Designing an antibody Fv against a Rhodococcus DUF3263 protein

The target is a DUF3263 domain-containing protein from Rhodococcus, possibly just one domain of it. The binder is an antibody Fv with a heavy and a light chain, each numbered sequentially as shown. All structures and binding outcomes here come from computation, not from measurement.

Target: MTEKLGDALIDFALRWAPFGGPNDDDLLVEFGMTSRTYYNRLARALRVRPPAEVGEDIHRALLALCYRPHTTSYESEPSHMT

Starting design: VH: QVQLVQSGAEVKKPGSSVKVSCKASGGTLKRLDASWVRQAPGQGLEWMGWILPIFRKTNYAQKFQGRVIITADESSNTAYMELNSLKSEDTAVYYCAKIELLYEYSGHFTAYFYLDIWGQGTMVTVSS VL: DIVLTQTPLSLPVSLGDQASISCRSSQSLLSSNGNNYLHWYLQKPGQSPKLLIYKASNRASGVPDRFSGSGSGTDFTLKISRVEAEDLGVYFCSQGDIRTSVTFGAGTKLELK

Structure prediction before any mutation:
């Protein structure tokens, strides 16, 4: 049960990552979760798995997403260049 | 063990539309990430577009932009390809294929893919 | 778009011959992580294409070891060490990137002399 949910959380994160990650509505529709709950559970799922399963660089990068501020619904990229 | 089963052959008149289905079966696939590829008689493979149903993301080859609509029904693990305004040049075998994603991170996330499982093909004949 | 150029377009062989098929890409297919994202498909007469090689050199499940893929960057080769009758058909190289597009080479028809 928990392993199957963990696999689903990681798969969803991987598919969304090249497109800037899911927004709050995407997480609610797919998992019935808030962003906070999703990233807390995603982090737990990643910590109990060997980093080599998805690749060490990917594993570390996904964990880093779990610790960032979760305010992504309106921004697609940083806008701080002239 | 996933298999892709496509709908049957179709004969169409110029100016009409065709909608081909592609159903994943025989596996535990939650979602079918599908690419559509066609092959005119005696010709090579021509990519038409793909769909990632998890967020209804589609990408179409420029040649087909505005004529092709790729959709998915997640409840049945079925992808669809609709081609409108048919011409005789659209006579081809239409394949669906399952996308296998290959993820990378190098400061940014990227994903590449190959097509690991192909459907049997659907012959579409457009004749006046 | 990335253009894949296959040579030869037709390759007549006798059974037991070695065969070599080239695929050249207009842009490098080598990722910053050192992976080459070029793939090979075989379409036997009257059949759908099937995956043969992924990431330049990895054989798909069930593919015999007489098939080998090599190359990096823009130049790739598929080799068959000893052609069998079941190897006849059209070989396509391909690349796919989720952010851009999918391309195929024009195909190389492996056929009996």
């Amino acid at each position: 049960m928990t392993e199957k949910l963990g696999d689903a959380l990681i798969d969803f994160a991987l598919r969304w990552a090249p497109f800037g990650g899911p927004n709050d509505d995407d997480l609610l529709v797919e998992f019935g979760m808030t962003s906070r709950t999703y990233y807390n559970r995603l982090a737990r799922a990643l910590r109990v798995r060997p980093p080599a399963e998805v690749g060490e660089d990917i594993h570390r990068a996904l964990l880093a997403l779990c610790y960032r501020p979760h305010t992504t619904s309106y921004e697609s990229e940083p806008s701080h260049m002239t | 063990q996933v298999q892709l089963v496509q709908s049957g052959a179709e004969v169409k008149k110029p100016g009409s539309s065709v909608k081909v289905s592609c159903k994943a079966s025989g596996g535990t696939l939650k979602r079918l990430d599908a690419s559509w590829v066609r092959q005119a008689p005696g010709q090579g493979l021509e990519w038409m577009g793909w769909i990632l149903p998890i967020f209804r993301k589609t990408n179409y080859a420029q040649k087909f932009q505005g004529r092709v609509i790729i959709t998915a029904d997640e409840s049945s693990n079925t992808a669809y390809m609709e081609l409108n305004s048919l011409k005789s040049e659209d006579t081809a075998v239409y394949y669906c294929a399952k996308i296998e994603l290959l993820y990378e991170y190098s400061g940014h996330f990227t994903a590449y893919f190959y097509l690991d499982i192909w459907g049997q093909g659907t012959m579409v004949t457009v004749s006046s | 778009d990335i253009v894949l150029t296959q040579t030869p377009l037709s390759l007549p062989v006798s059974l037991g011959d070695q065969a070599s098929i080239s695929c050249r890409s207009s842009q490098s297919l080598l990722s910053s992580n050192g992976n080459n994202y070029l793939h090979w498909y075989l379409q036997k007469p009257g059949q759908s294409p099937k995956l043969l090689i992924y990431k330049a050199s990895n054989r798909a499940s069930g593919v015999p070891d007489r098939f080998s893929g090599s190359g990096s960057g823009t130049d790739f080769t598929l080799k068959i060490s000893r052609v069998e009758a079941e190897d006849l058909g059209v070989y396509f190289c391909s690349q796919g990137d989720i952010r851009t597009s999918v391309t195929f080479g024009a195909g190389t028809k492996l056929e009996l002399k």

The site on the target is mostly helical, taking in D11, F12, L14, R15, W16 and A17, then D26 and E30, and further along D57, I58, A61, L62 and L65. Target P18 and F19 lie in a loop. Each round makes a mutation in the parent, the best design so far, and is judged against it.

Is heavy K57E likely to improve, impair or maintain binding? It is predicted to impair it, so the parent stays. In CDR-H2, K57 rests against target F19, whereas glutamate finds no steady contact, and the salt bridge from heavy K30 to target E30 also disappears. Lysine's long hydrocarbon stem probably suits the aromatic ring better than a shorter, acidic side chain does.

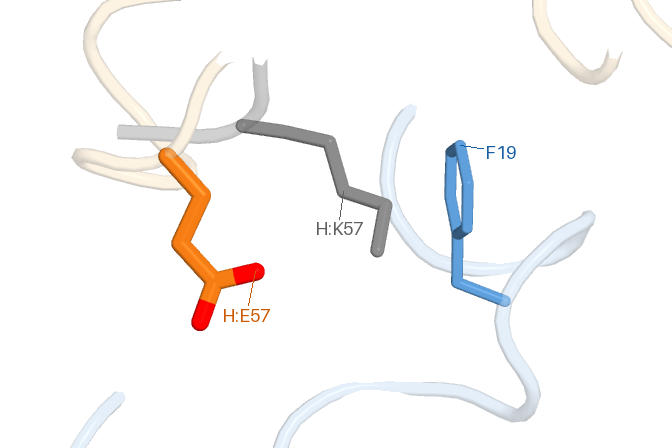
Heavy K57E beside target F19, with the old side chain in gray, the new one in orange and the target in blue. In every panel, a dashed line is a polar contact in that particular model; only those that persist from model to model count as bonds in the text.

What is the binding outcome of heavy L101Y? Predicted binding is about unchanged, and leucine is kept. This CDR-H3 leucine lies against target R15, while tyrosine only grazes it. The larger ring appears to be tolerated without offering anything extra.

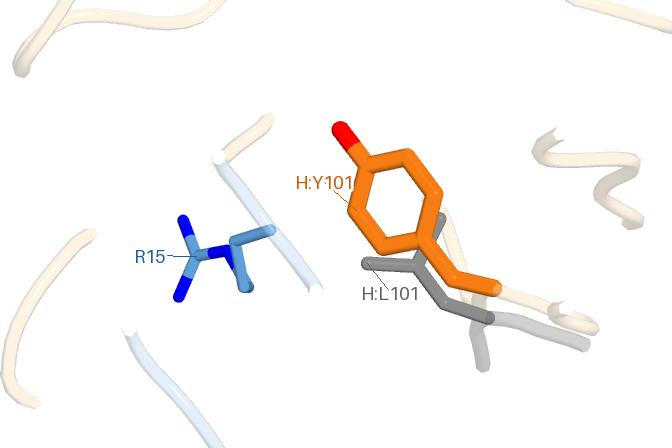
Heavy L101Y with target R15.

Is the light R99Y variant predicted to bind more strongly? No, it appears to bind more weakly and is dropped. In CDR-L3, R99 only brushes target P18. Tyrosine forms a hydrogen bond to the P18 backbone, and heavy Y103 and light I98 also reach P18, but heavy L101 loses touch with target R15. That loss may outweigh the gains, though the contacts do not settle it.

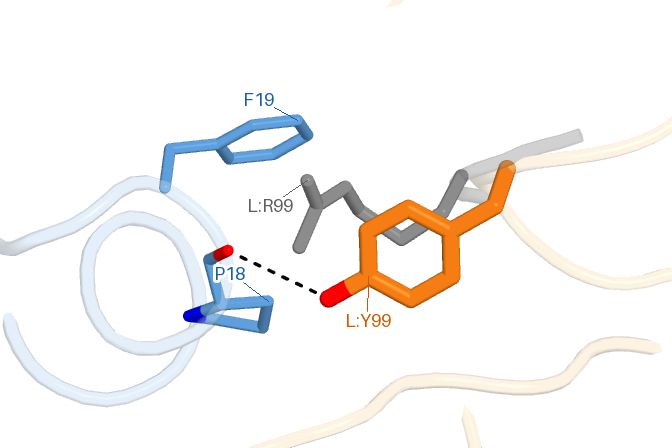
Light R99Y with target P18 and F19.

How would heavy A34I change engagement with the target? It strengthens the modelled engagement, and this variant becomes the parent. Neither alanine nor isoleucine at this CDR-H1 position makes steady contact with the target. Nearby, heavy K30 and R31 give up their salt bridges to target E30, which heavy I54 now touches. Heavy R31 pairs with target D11 instead, despite coming close to the like charge of target R15. The effect is presumably indirect, with the larger hydrophobic side chain perhaps adjusting how the loop is supported.

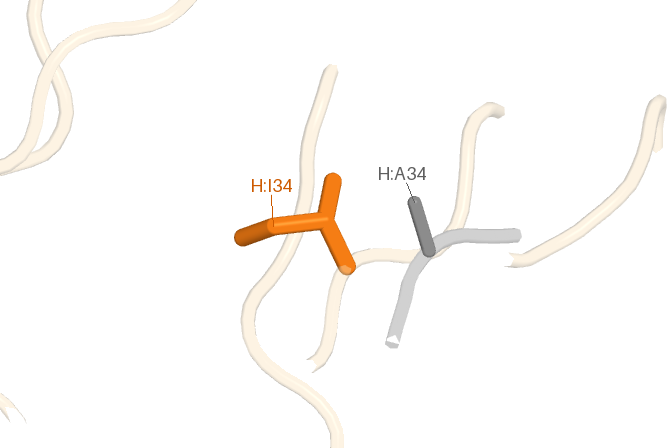
Heavy A34I, with no target residue close enough to be drawn.

Does heavy R31Y compromise binding relative to the parent? Yes, the predicted loss is large, and arginine stays. Tyrosine still contacts target R15 and removes the like-charge pairing, but it replaces this CDR-H1 residue's salt bridge to target D11 with a hydrogen bond. Heavy I54 also loses target R15 and E30. A positive charge within reach of the target's acidic residues seems worth more than relief from the nearby repulsion.

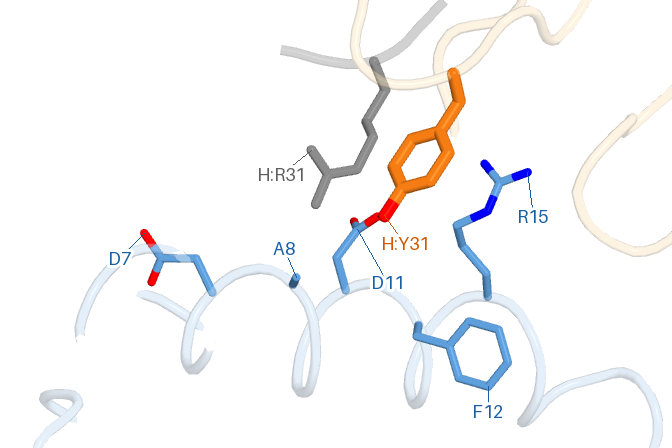
Heavy R31Y with target residues including D11, F12 and R15.

Would light R99N be likely to loosen the binder's hold? Yes, the computed hold is far weaker, and the mutation is discarded. In the current parent, R99 lies along target P18 and F19 and donates a hydrogen bond to the P18 backbone. Asparagine keeps none of this, and heavy I54 again leaves target R15 and E30. A short polar side chain probably cannot cover this nonpolar loop.

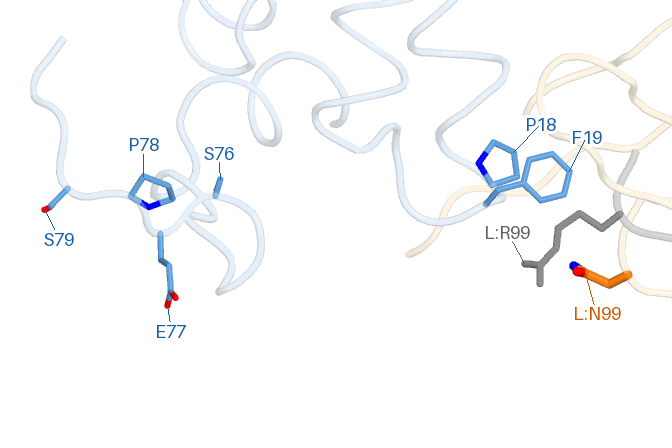
Light R99N with target residues including P18 and F19.

Should heavy Y105A raise, lower or preserve affinity? It lowers predicted affinity sharply, so tyrosine remains. From CDR-H3, Y105 spreads across target D57, I58 and A61, while alanine reaches only I58. No other contacts shift, which suggests that the ring's broad coverage of this helix is what matters.

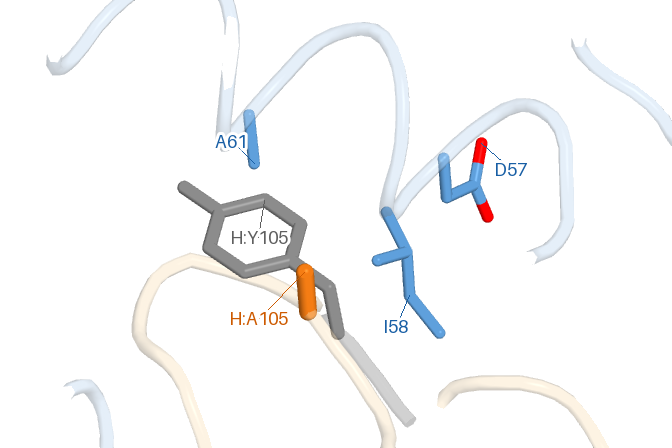
Heavy Y105A with target D57, I58 and A61.

How is binding affected by heavy D33N? Modelled binding is greatly impaired, and aspartate is retained. In CDR-H1, D33 forms a salt bridge with target R15. Asparagine is nearly the same size and still makes a hydrogen bond to R15, but it is neutral, and heavy L101 slips off that arginine too. So close a substitution points to the negative charge as the valuable feature.

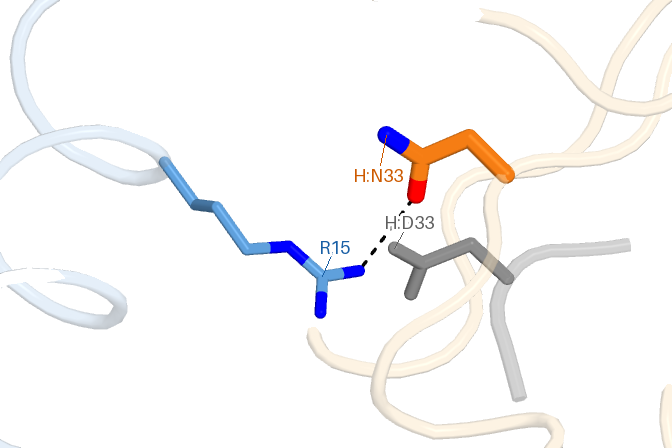
Heavy D33N with target R15.

Is the light R99I variant expected to bind more strongly? No, it is expected to bind more weakly and is set aside. Isoleucine preserves the contact with target P18 and F19 but cannot make arginine's hydrogen bond to the backbone. Elsewhere, heavy R31 gains a salt bridge to target E30 and heavy R56 loses target V29. The cost could lie in the missing bond or in the shorter, branched shape.

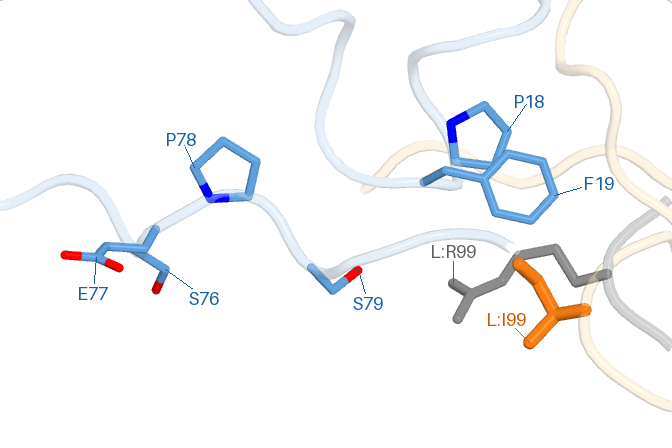
Light R99I with target residues including P18 and F19.

What would light R99M do to engagement with the target? It leaves predicted engagement about the same, so the parent keeps arginine. Like isoleucine, methionine touches target P18 and F19 without the hydrogen bond, and heavy R56 again loses target V29. Neither that bond nor the positive charge therefore seems essential. Methionine and arginine share a long, flexible, unbranched stem that asparagine, isoleucine and tyrosine lack, so shape is the likelier requirement.

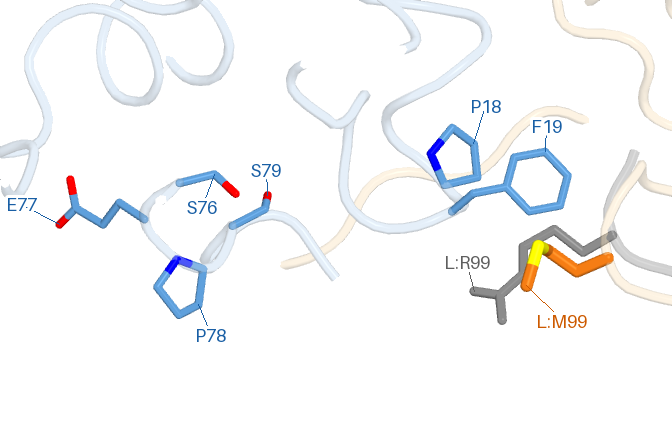
Light R99M with target residues including P18 and F19.

Does heavy F109G cost binding compared with the parent? Yes, it fares far worse in the prediction and is not adopted. In CDR-H3, F109 nestles among target A17, P18, A61, L62 and L65, a hydrophobic patch joining separate stretches of the chain. With glycine, the binder cannot be placed reliably, so there are no new contacts to interpret. Removing the ring plausibly takes away an anchor and makes the loop more flexible.

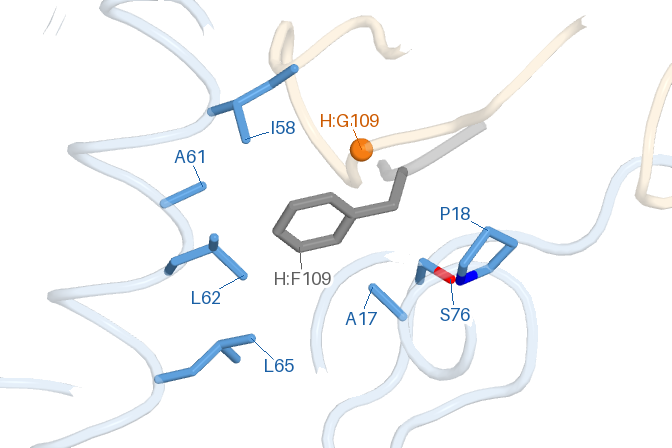
Heavy F109G laid onto the parent's pose, with target residues including A17, P18, A61, L62 and L65.

Is heavy F109M likely to compromise the hold on the target? Yes, the modelled hold is much weaker, and phenylalanine stays. Methionine keeps target A17 and P18 and picks up I58, but loses A61, L62 and L65. Hydrophobicity alone appears insufficient, and the patch probably needs the breadth and rigidity of a ring.

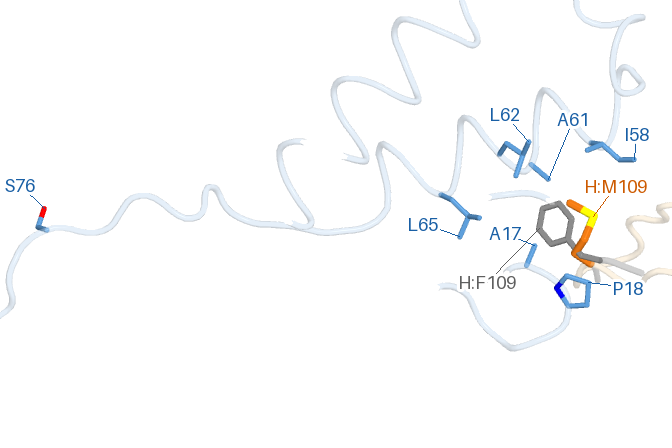
Heavy F109M with target residues including A17, P18, I58, A61, L62 and L65.

Would heavy D33T improve, impair or maintain binding? It is predicted to impair it severely and is left behind. The salt bridge to target R15 gives way to a glancing touch. New contacts appear, including a hydrogen bond from heavy Y103 to the backbone of target L14, while heavy F55 trades target F19 for F12, but these do not compensate. As with asparagine, the likely problem is that R15 has lost an oppositely charged partner.

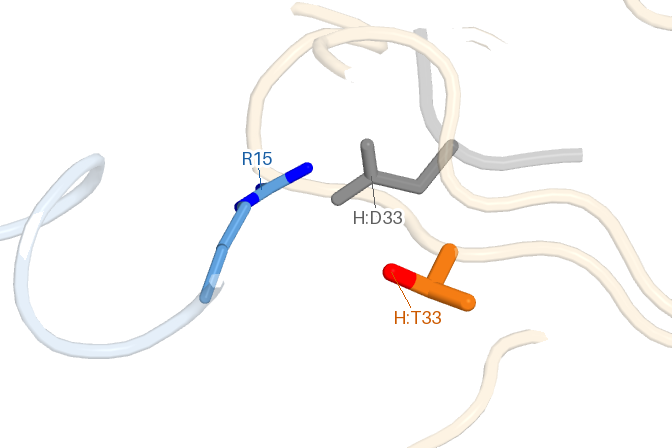
Heavy D33T with target R15.

What outcome follows from heavy F55P? Predicted binding improves, and this variant becomes the parent. Although smaller, proline contacts the same target residues from CDR-H2 as phenylalanine does: R15, W16 and F19. The backbone of neighbouring heavy I54 gains a hydrogen bond to R15, while I54 leaves target E30. Heavy R31 switches from target D11 back to E30, away from the like charge of R15. Proline restricts the backbone and may hold the loop in a shape that favors these interactions.

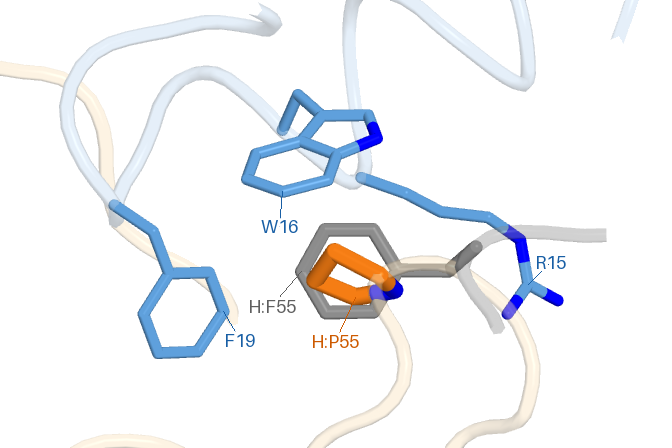
Heavy F55P with target R15, W16 and F19.

Is the light S101P variant predicted to bind more tightly? No, it appears comparable, and serine is kept. This CDR-L3 position has no steady contact with the target before or after the mutation, and no other contacts change. Any stiffening that proline provides here seems to make little difference to the interface.

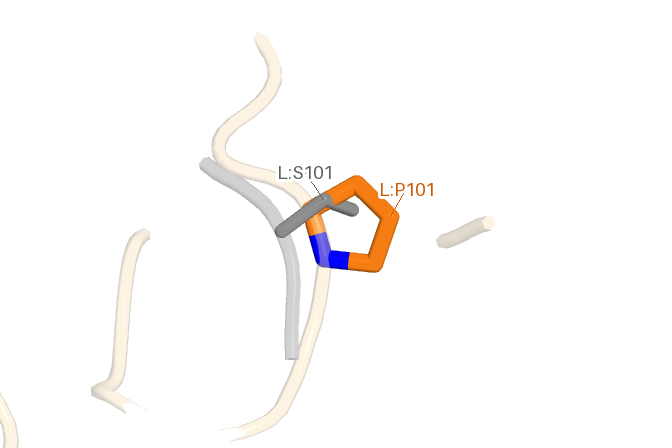
Light S101P, with no target residue near enough to be drawn.

How would light I98V alter engagement? Computed engagement is essentially unchanged, so isoleucine stays. Both side chains sit against target P18 and F19 from CDR-L3. Valine is a carbon shorter but similarly branched and nonpolar, which apparently suffices for this contact.

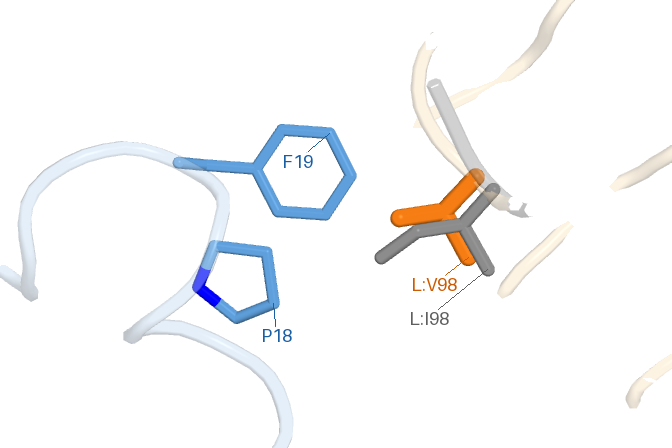
Light I98V with target P18 and F19.

Does heavy F113L compromise binding relative to the parent? No, it roughly matches the parent in the prediction and is not carried forward. Although it belongs to CDR-H3, neither residue steadily touches the target. Leucine presumably fills the position well enough to leave the contacting part of the loop undisturbed.

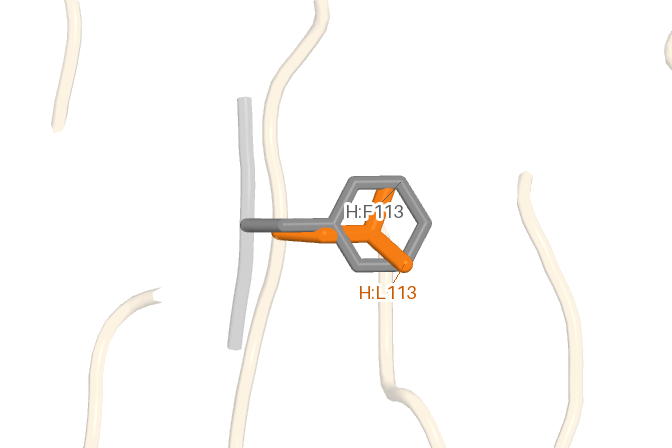
Heavy F113L, with no target residue within drawing range.

The best design overall carries heavy A34I+F55P. It is predicted to bind far better than the starting design, and its interface is modelled with confidence.

Final design: VH: QVQLVQSGAEVKKPGSSVKVSCKASGGTLKRLDISWVRQAPGQGLEWMGWILPIPRKTNYAQKFQGRVIITADESSNTAYMELNSLKSEDTAVYYCAKIELLYEYSGHFTAYFYLDIWGQGTMVTVSS VL: DIVLTQTPLSLPVSLGDQASISCRSSQSLLSSNGNNYLHWYLQKPGQSPKLLIYKASNRASGVPDRFSGSGSGTDFTLKISRVEAEDLGVYFCSQGDIRTSVTFGAGTKLELK

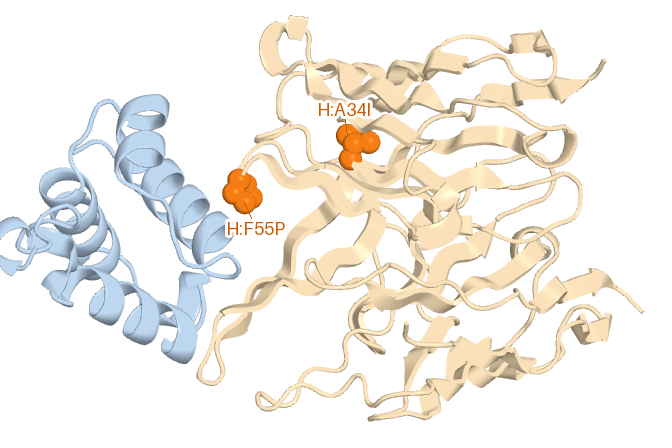
The final complex, with the target in pale blue, the binder in pale orange and the side chains that differ from the start as orange spheres.

For this target, the predictions favor charged partners around R15 and its acidic neighbours. Heavy 33 should be acidic, as aspartate is, to pair with target R15, which heavy I54, L101 and Y103 also contact. Heavy 31 does best as arginine, reaching target E30 or D11. Heavy R56 adds a salt bridge to target D26 in the final model, though its importance is untested.

On the target's more hydrophobic surfaces, the predictions favor phenylalanine at heavy 109 for the patch of A17, P18, A61, L62 and L65, and tyrosine at heavy 105 across D57, I58 and A61. The P18 and F19 loop suits lysine at heavy 57 and isoleucine or valine at light 98. Light 99 does best with long, flexible arginine or methionine, although it is not among the final model's steady contacts. Isoleucine at heavy 34 and proline at heavy 55 both help, probably by shaping their loops.

The changes to avoid, on these predictions, are neutralising heavy 31 or 33, removing the rings at heavy 105 or 109, placing glutamate at heavy 57, and putting a short, branched or aromatic side chain at light 99.